Refining a minibinder against a bacterial HEAT repeat protein

The binder covers a largely helical face of a bacterial HEAT repeat domain-containing protein. Basic side chains lie toward one end of this surface, aromatic rings cluster in the middle, and acidic residues sit toward the other end. All structures and binding outcomes described here come from computer prediction, not from experiment.

Target sequence: MNDKKDVLRPTIVMYVFVGLVGMWMGGCQTQEQKVETQEQKIKTQEQKIERLIKQLQDQNEGVRVNAARALGFIGEGAKAAVPTLMPLLKDQDKWVRFRAAGALGSIEEGAKDAVPALILLLQDQDDEGFVRSDAAEALGKIGTPEALKAVKEYQSRQ

The 92-residue starting binder: DEVFDEEELEFIEKIQKKYEKELEKVKKANEKNKLTLKQLKKLIKKLRKEEGLSKHNAYDVILVYALDNSKGFDKKMRKYLEDVVEKVFASL

Modelled complex:
């Protein structure tokens, strides 16, 4: 199957009409194939997110840490993980709490349901300073009025 | 250890290439046992400010650089990076 470059050599007036129809049909084919490729990428990412959500509940804290990290890297597309990330803000492992807060911040507005849980974490003076700092940063990125008010109050007490 | 996929590594490596001089200074300081928390804090702040990275993504750029060093992983280096998070992140 050879390169499409050979198809792109029309230079004659009568060929302009035929070429326009051919390019119009070729453009439709390219658009349809582009849409199908995008659908495959969306399904693959949804399957990855589904797998990562299951890993957030793994018995091994290292697996939970890496799943939260990877969901944070995906960012806004990982909104489906928010209900499962929220309980991890109280995980026994501080690195899970750290990565869960970071992931919720990276999901941004899509993590607005987590705002009350993040505020509780921010106010938990028994938790690690770096975890509470991440909760503040996550609230700032989510950006609801409630979240920003809580961040401002936290910063005034530092 | 964290497992980074190809898409994550592609993103991180683009940033690593842009900050190659700064990362090389960190690598050389580490090789001489002179790497400080202040140097890592400064690099994290620079990455956040110039690239708009979260603290987590800035940390991961450094983490992957340290893990991808062909000299193999040292558990002490991993522990040192965890100390950076514990001692530095709250002050960023």

The binder's N-terminal loop and first helix lie against target Lys48, Asn66, Arg69 and Phe73. Its third helix meets target Arg99, Asp134 and Glu137, and its fourth covers target Trp95, Phe98 and Phe130. Each step makes one or more replacements in the parent, meaning the best design so far, and is compared with it.

Step 1 changes aspartate 60 to asparagine in the binder's third helix, where Asp60 rests against target Arg69 and forms a salt bridge with target Arg99. The variant outperforms the starting design in silico and becomes the parent. Asn60 hydrogen-bonds to Arg99, while binder Glu2 gains contacts with target Val65 and Arg69, and binder Glu7 pairs with target Lys48. A neutral amide apparently suffices here, and the benefit may come from the new N-terminal contacts.

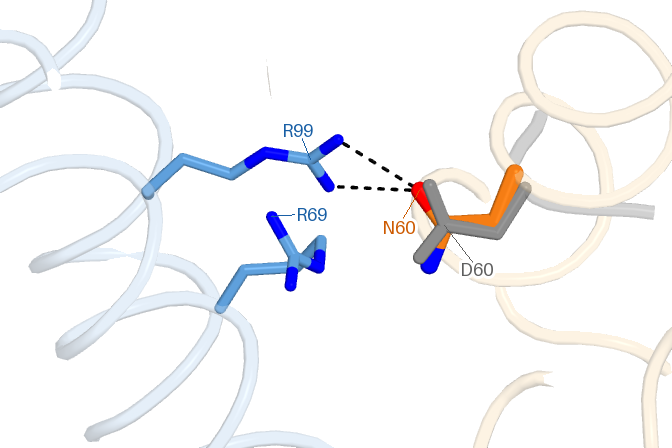
Aspartate 60 to asparagine beside target Arg69 and Arg99, with the old side chain gray, the new one orange and target residues blue. Each close-up shows one of several predicted models, with close polar atoms joined by dashes; the text counts only contacts that most of the models share.

Step 2 takes lysine 55 to phenylalanine in the same helix. Lys55 hydrogen-bonds to target Ser133 and lies along target Glu137, forming a salt bridge with it. In silico, the variant underperforms the parent. Phe55 leans on target Phe98 instead, and the ring contact probably does not repay the lost polar bonds.

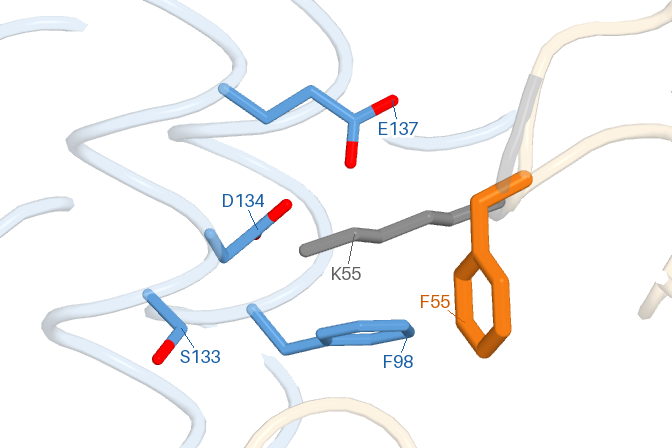
Lysine 55 to phenylalanine, with target Phe98, Ser133, Asp134 and Glu137.

Step 3 changes leucine 92 to methionine at the binder's C-terminus, which only grazes target Ser133. The predicted result is about level with the parent, which stays. Met92 makes the same faint contact, so this residue seems to contribute little.

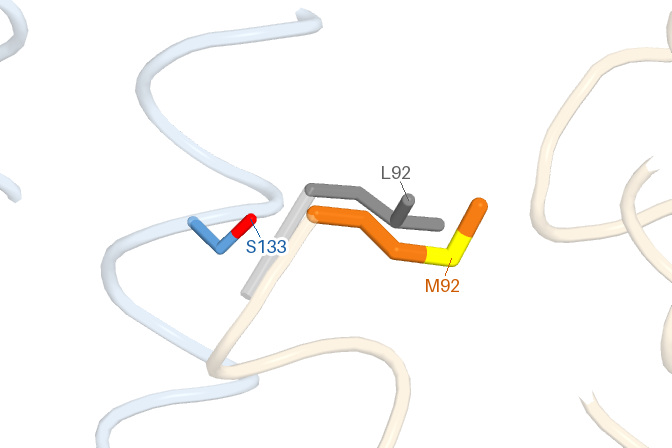
Leucine 92 to methionine near target Ser133.

Step 4 turns glutamate 86 to tryptophan in the fourth helix. Glu86 forms a salt bridge with target Lys94 and sits against target Phe130. This design underperforms in silico by a wide margin. Trp86 contacts target Lys94, Trp95 and Phe130 and hydrogen-bonds to target Glu128, but the binder shifts. Its Lys55 loses the salt bridge to Glu137, and its Phe89 loses contacts with target Phe98 and Ser133. Accommodating the large ring appears to cost interactions well beyond its own site.

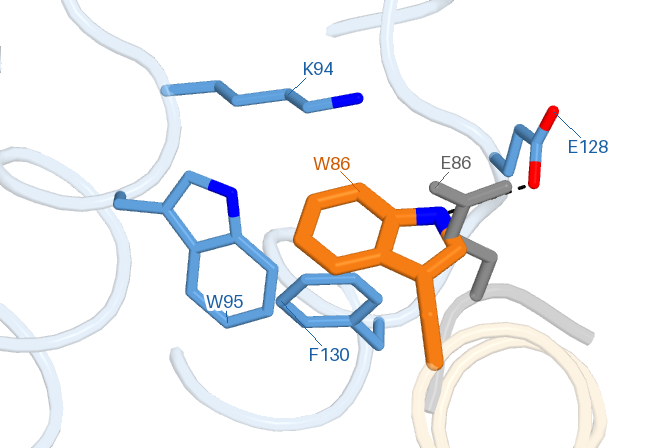
Glutamate 86 to tryptophan among target Lys94, Trp95, Glu128 and Phe130, with the old binder superposed on the new pose.

Step 5 changes glutamate 86 to phenylalanine, at the same contact with target Lys94 and Phe130. The variant underperforms the parent in silico. Phe86 nestles among target Trp95, Phe98 and Phe130, yet the binder again moves, parting its Lys55 from Glu137 and its Phe89 from Phe98. Both rings give up the Lys94 salt bridge, which suggests that this charge pair helps position the helix.

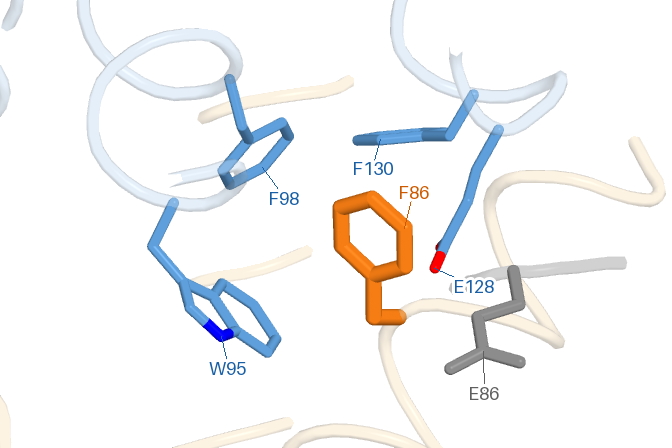
Glutamate 86 to phenylalanine with target Trp95, Phe98, Glu128 and Phe130, the old binder overlaid on the new pose.

Step 6 combines glutamate 7 to arginine, lysine 55 to tyrosine, alanine 90 to tyrosine and leucine 92 to histidine. In the parent, Glu7 pairs with target Lys48, Lys55 bonds to target Ser133 and Glu137, Ala90 rests on target Gly129 and Phe130, and Leu92 brushes Ser133. The combination underperforms heavily in silico. In a shifted pose, Arg7 and Tyr55 make only glancing contacts, Tyr90 hydrogen-bonds to the Gly129 backbone, and His92 has no lasting partner. The lost salt bridges are a plausible cause, though no single replacement can be blamed.

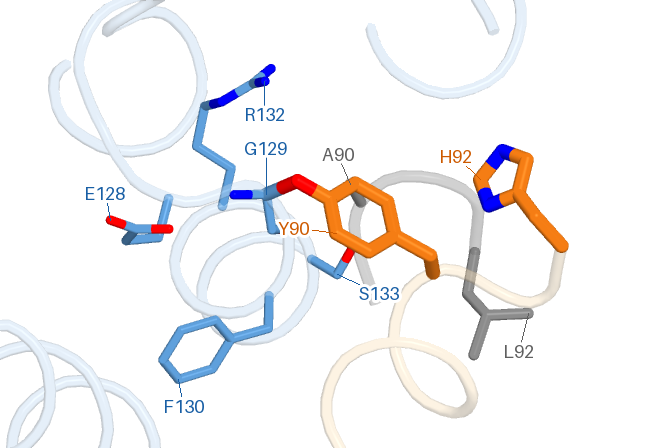
Alanine 90 to tyrosine and leucine 92 to histidine near target Gly129, Phe130 and Ser133.

Step 7 makes valine 3 to leucine, glutamate 8 to tyrosine, phenylalanine 11 to tyrosine and arginine 48 to tyrosine. The Val3 backbone bonds to target Asn66 and Arg69. In the first helix, Glu8 pairs with Arg69 and touches target Ala70 and Phe73, and Phe11 also lies on Phe73. Binder Arg48, in the second helix, pairs with target Glu137. In silico, the variant severely underperforms, and the prediction cannot place it reliably. Removing charge pairs at both ends of the site may be responsible, but this step cannot separate the effects.

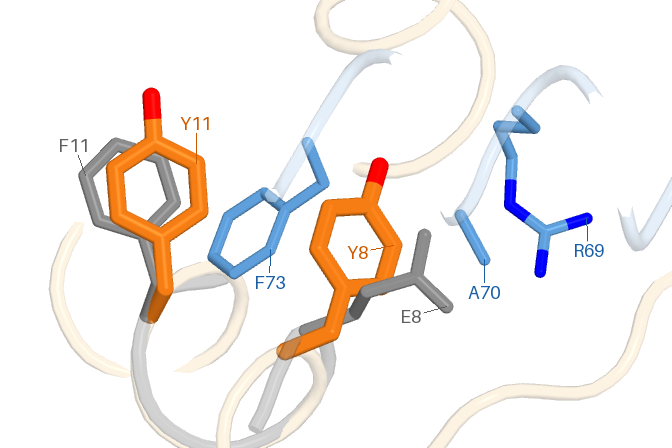
Glutamate 8 to tyrosine and phenylalanine 11 to tyrosine by target Arg69, Ala70 and Phe73, with the variant superposed on the parent's pose.

Step 8 brings together lysine 27 to alanine, arginine 48 to lysine, valine 88 to alanine and leucine 92 to methionine. Lys27 and Val88, in the first and fourth helices, have no consistent target contact; Arg48 pairs with target Glu137, and Leu92 skims target Ser133. This design outperforms the parent in silico, so all four replacements carry forward. The alanines stay off the target, and binder Lys48 and Met92 hardly reach it. Elsewhere, binder Asp1 gains a backbone hydrogen bond to target Asn66, binder Tyr59 meets target Trp95, and binder Asn60 settles against target Arg69. The benefit may be indirect and cannot be assigned to one replacement, although Met92 alone makes little difference in step 3.

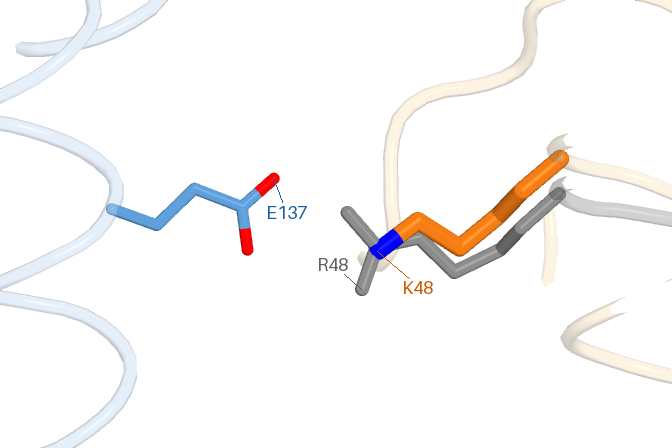
Binder arginine 48 to lysine beside target Glu137.

Step 9 changes lysine 55 to histidine, at the contact with target Ser133 and Glu137. The variant matches the parent in silico and is not kept. With the pose shifted, His55 hydrogen-bonds to both residues and lies against target Phe98 and Asp134, while binder Glu7 loses its pairing with target Lys48. Hydrogen bonding seems able to stand in for the lysine's salt bridge, which phenylalanine cannot offer.

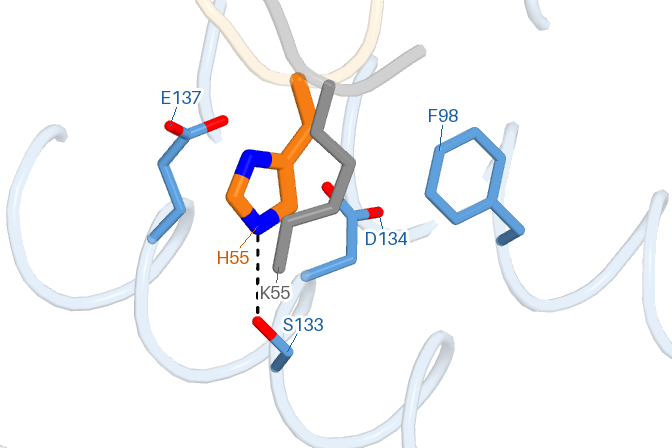
Lysine 55 to histidine among target Phe98, Ser133, Asp134 and Glu137.

Step 10 alters the binder's N-terminal region with glutamate 2 to aspartate, phenylalanine 4 to leucine, aspartate 5 to serine and glutamate 10 to glutamine. Glu2 pairs with target Arg69, Phe4 lies against that arginine, Asp5 pairs with target Lys48, and Glu10 has no regular partner. The design greatly underperforms in silico, with no dependable placement on the target. Shortening one acid, removing others and losing a ring may together weaken the fit to this basic patch.

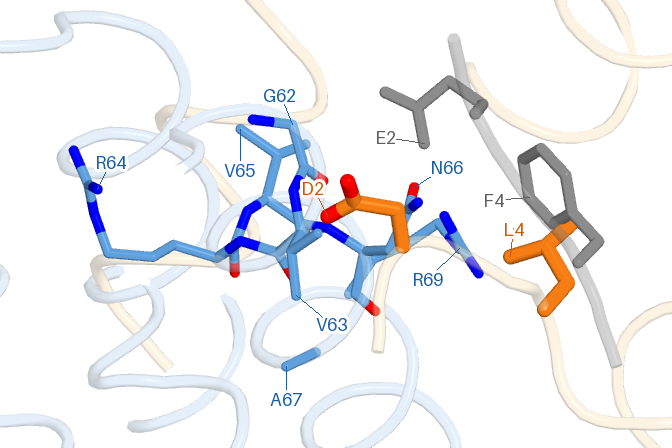
Glutamate 2 to aspartate and phenylalanine 4 to leucine near target Val65, Asn66 and Arg69, with the variant overlaid on the parent's pose.

Step 11 makes glutamate 8 to tyrosine on its own, at the residue that pairs with target Arg69 and touches Ala70 and Phe73. It underperforms drastically in silico, and no trustworthy binding arrangement emerges. This replacement alone could therefore account for step 7. Tyrosine might suit the neighboring Phe73, but it cannot supply a countercharge for Arg69.

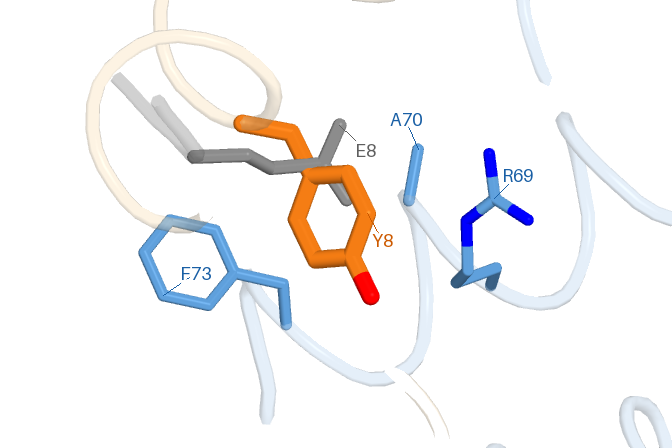
Glutamate 8 to tyrosine with target Arg69, Ala70 and Phe73.

Step 12 changes lysine 55 to glutamate, reversing the charge that faces target Ser133 and Glu137. In silico, the result underperforms the parent by a long way. Glu55 keeps a hydrogen bond to Ser133 but sits close to target Asp134 and Glu137, and the binder shifts. Repulsion among these acids is the likely reason.

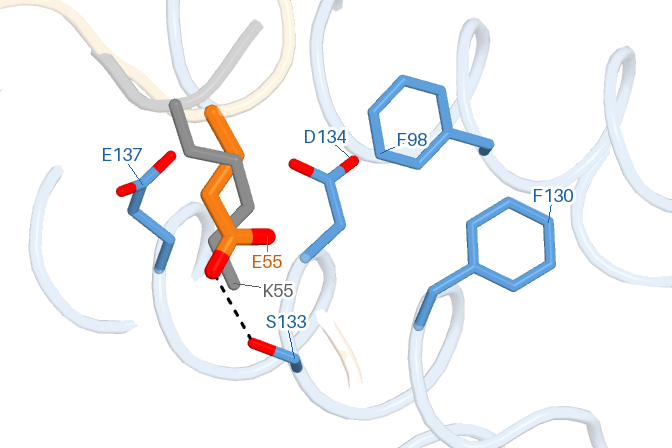
Lysine 55 to glutamate with target Phe98, Phe130, Ser133, Asp134 and Glu137.

Step 13 takes valine 85 to tyrosine in the fourth helix, where the parent's valine makes only light contact with target Trp95. The variant strongly underperforms in silico. Tyr85 presses against target Trp95 and Phe98, and binder Asp1 loses its bond to target Asn66. These contacts do not explain so large a drop, though the ring may be too bulky for the space.

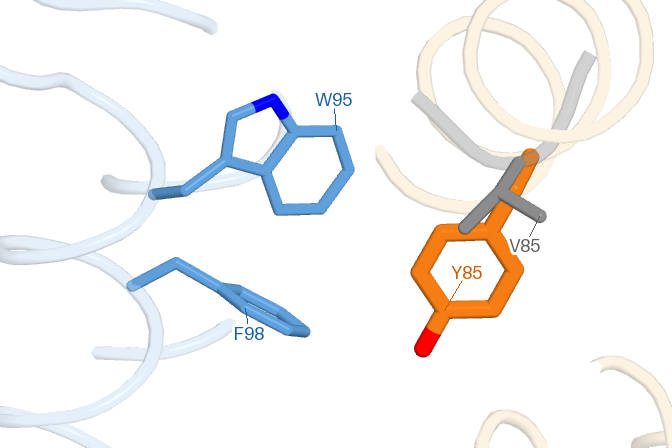
Valine 85 to tyrosine against target Trp95 and Phe98.

Step 14 changes glutamate 8 to methionine, again beside target Arg69, Ala70 and Phe73. This variant underperforms sharply in silico and cannot be positioned with confidence. Methionine is flexible and nearer to glutamate in size, so the missing charge looks a better explanation than bulk for both replacements at this position.

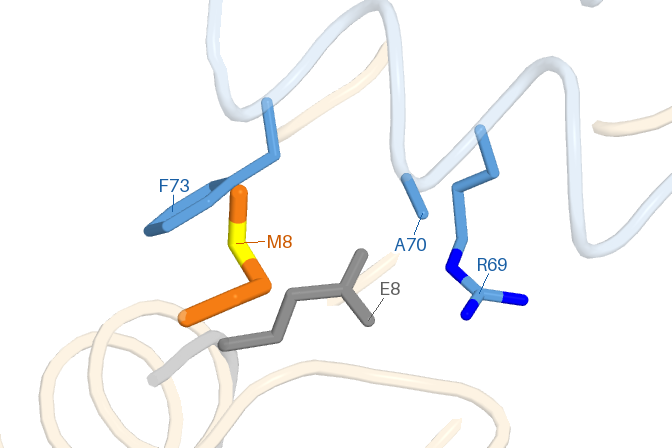
Glutamate 8 to methionine by target Arg69, Ala70 and Phe73, with the variant superposed on the parent's pose.

Step 15 turns leucine 9 to lysine, at a first-helix position with no persistent target contact. Predicted performance is essentially unchanged, and the parent stays. Lys9 also remains clear of the target. The pose shifts, with binder Asp1 gaining a salt bridge to target Arg69 as binder Glu7 loses its own to target Lys48, so gains and losses may roughly cancel.

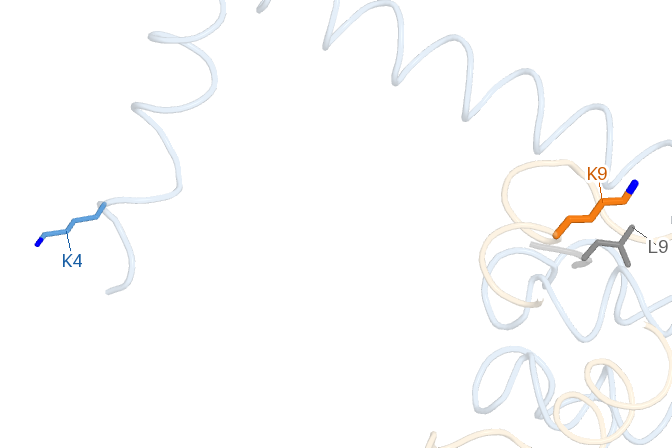
Binder leucine 9 to lysine, shown with target Lys4.

Step 16 combines aspartate 1 to alanine, valine 3 to aspartate, alanine 90 to isoleucine and methionine 92 to glutamine. Asp1 bonds through its backbone to target Asn66, as Val3 does to Asn66 and Arg69. Ala90 sits on target Gly129 and Phe130, and Met92 grazes target Ser133. The variant underperforms the parent badly in silico. Asp3, Ile90 and Gln92 keep their predecessors' contacts, but Ala1 only brushes Asn66. The binder shifts, separating its Tyr59 from target Trp95 and its Asn60 from Arg69. That displacement may explain the drop, though its source is unresolved.

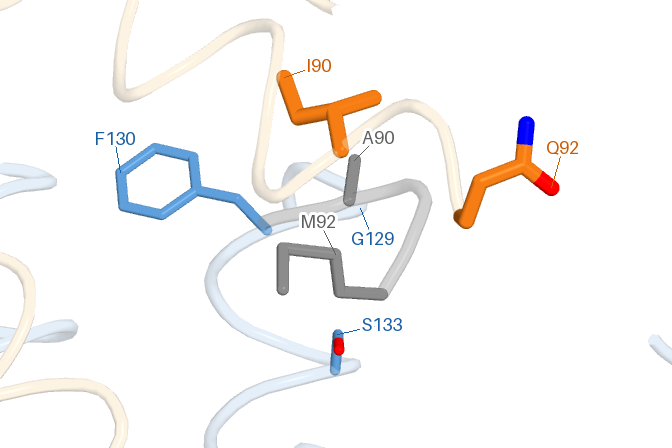
Alanine 90 to isoleucine and methionine 92 to glutamine near target Gly129, Phe130 and Ser133.

The best design overall comes from step 8 and carries Ala27, Lys48, Asn60, Ala88 and Met92. It outperforms the starting binder in silico, and its interface is predicted with confidence.

Final sequence: DEVFDEEELEFIEKIQKKYEKELEKVAKANEKNKLTLKQLKKLIKKLKKEEGLSKHNAYNVILVYALDNSKGFDKKMRKYLEDVVEKAFASM

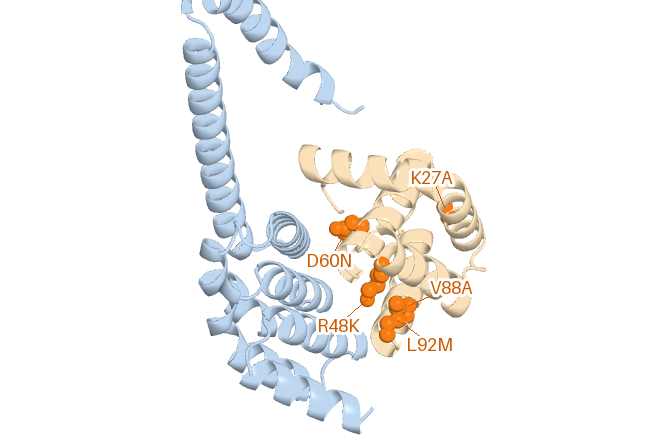
The final complex, with the target pale blue, the binder pale orange and side chains that differ from the start as orange spheres.

The predictions favor a binder that matches the charges on either side of the target's aromatic center. At the basic end, they favor keeping binder Glu8 against target Arg69, since neither neutral substitute gives a reliable complex. Binder Glu2, Asp5 and Glu7 add pairings with target Arg69 and Lys48, while binder Phe4 and Phe11 cover Arg69 and Phe73, although none of these is tested alone. Toward the middle, neutral Asn60 is preferred to aspartate beside target Arg99, and the unvaried binder His56 bonds to Arg99 and Asp134.

At the acidic end, binder position 55 does best with lysine or histidine, which can bond to target Ser133 and Glu137. Over target Trp95, Phe98 and Phe130, the modelled interface relies on binder Tyr59, Glu82, Phe89 and Ala90, with Glu86 reaching target Lys94. The predictions argue against an acid or phenylalanine at binder position 55, against removing the charge at 8, and against large rings at 85 or 86, even when they add contact with the target's aromatic residues.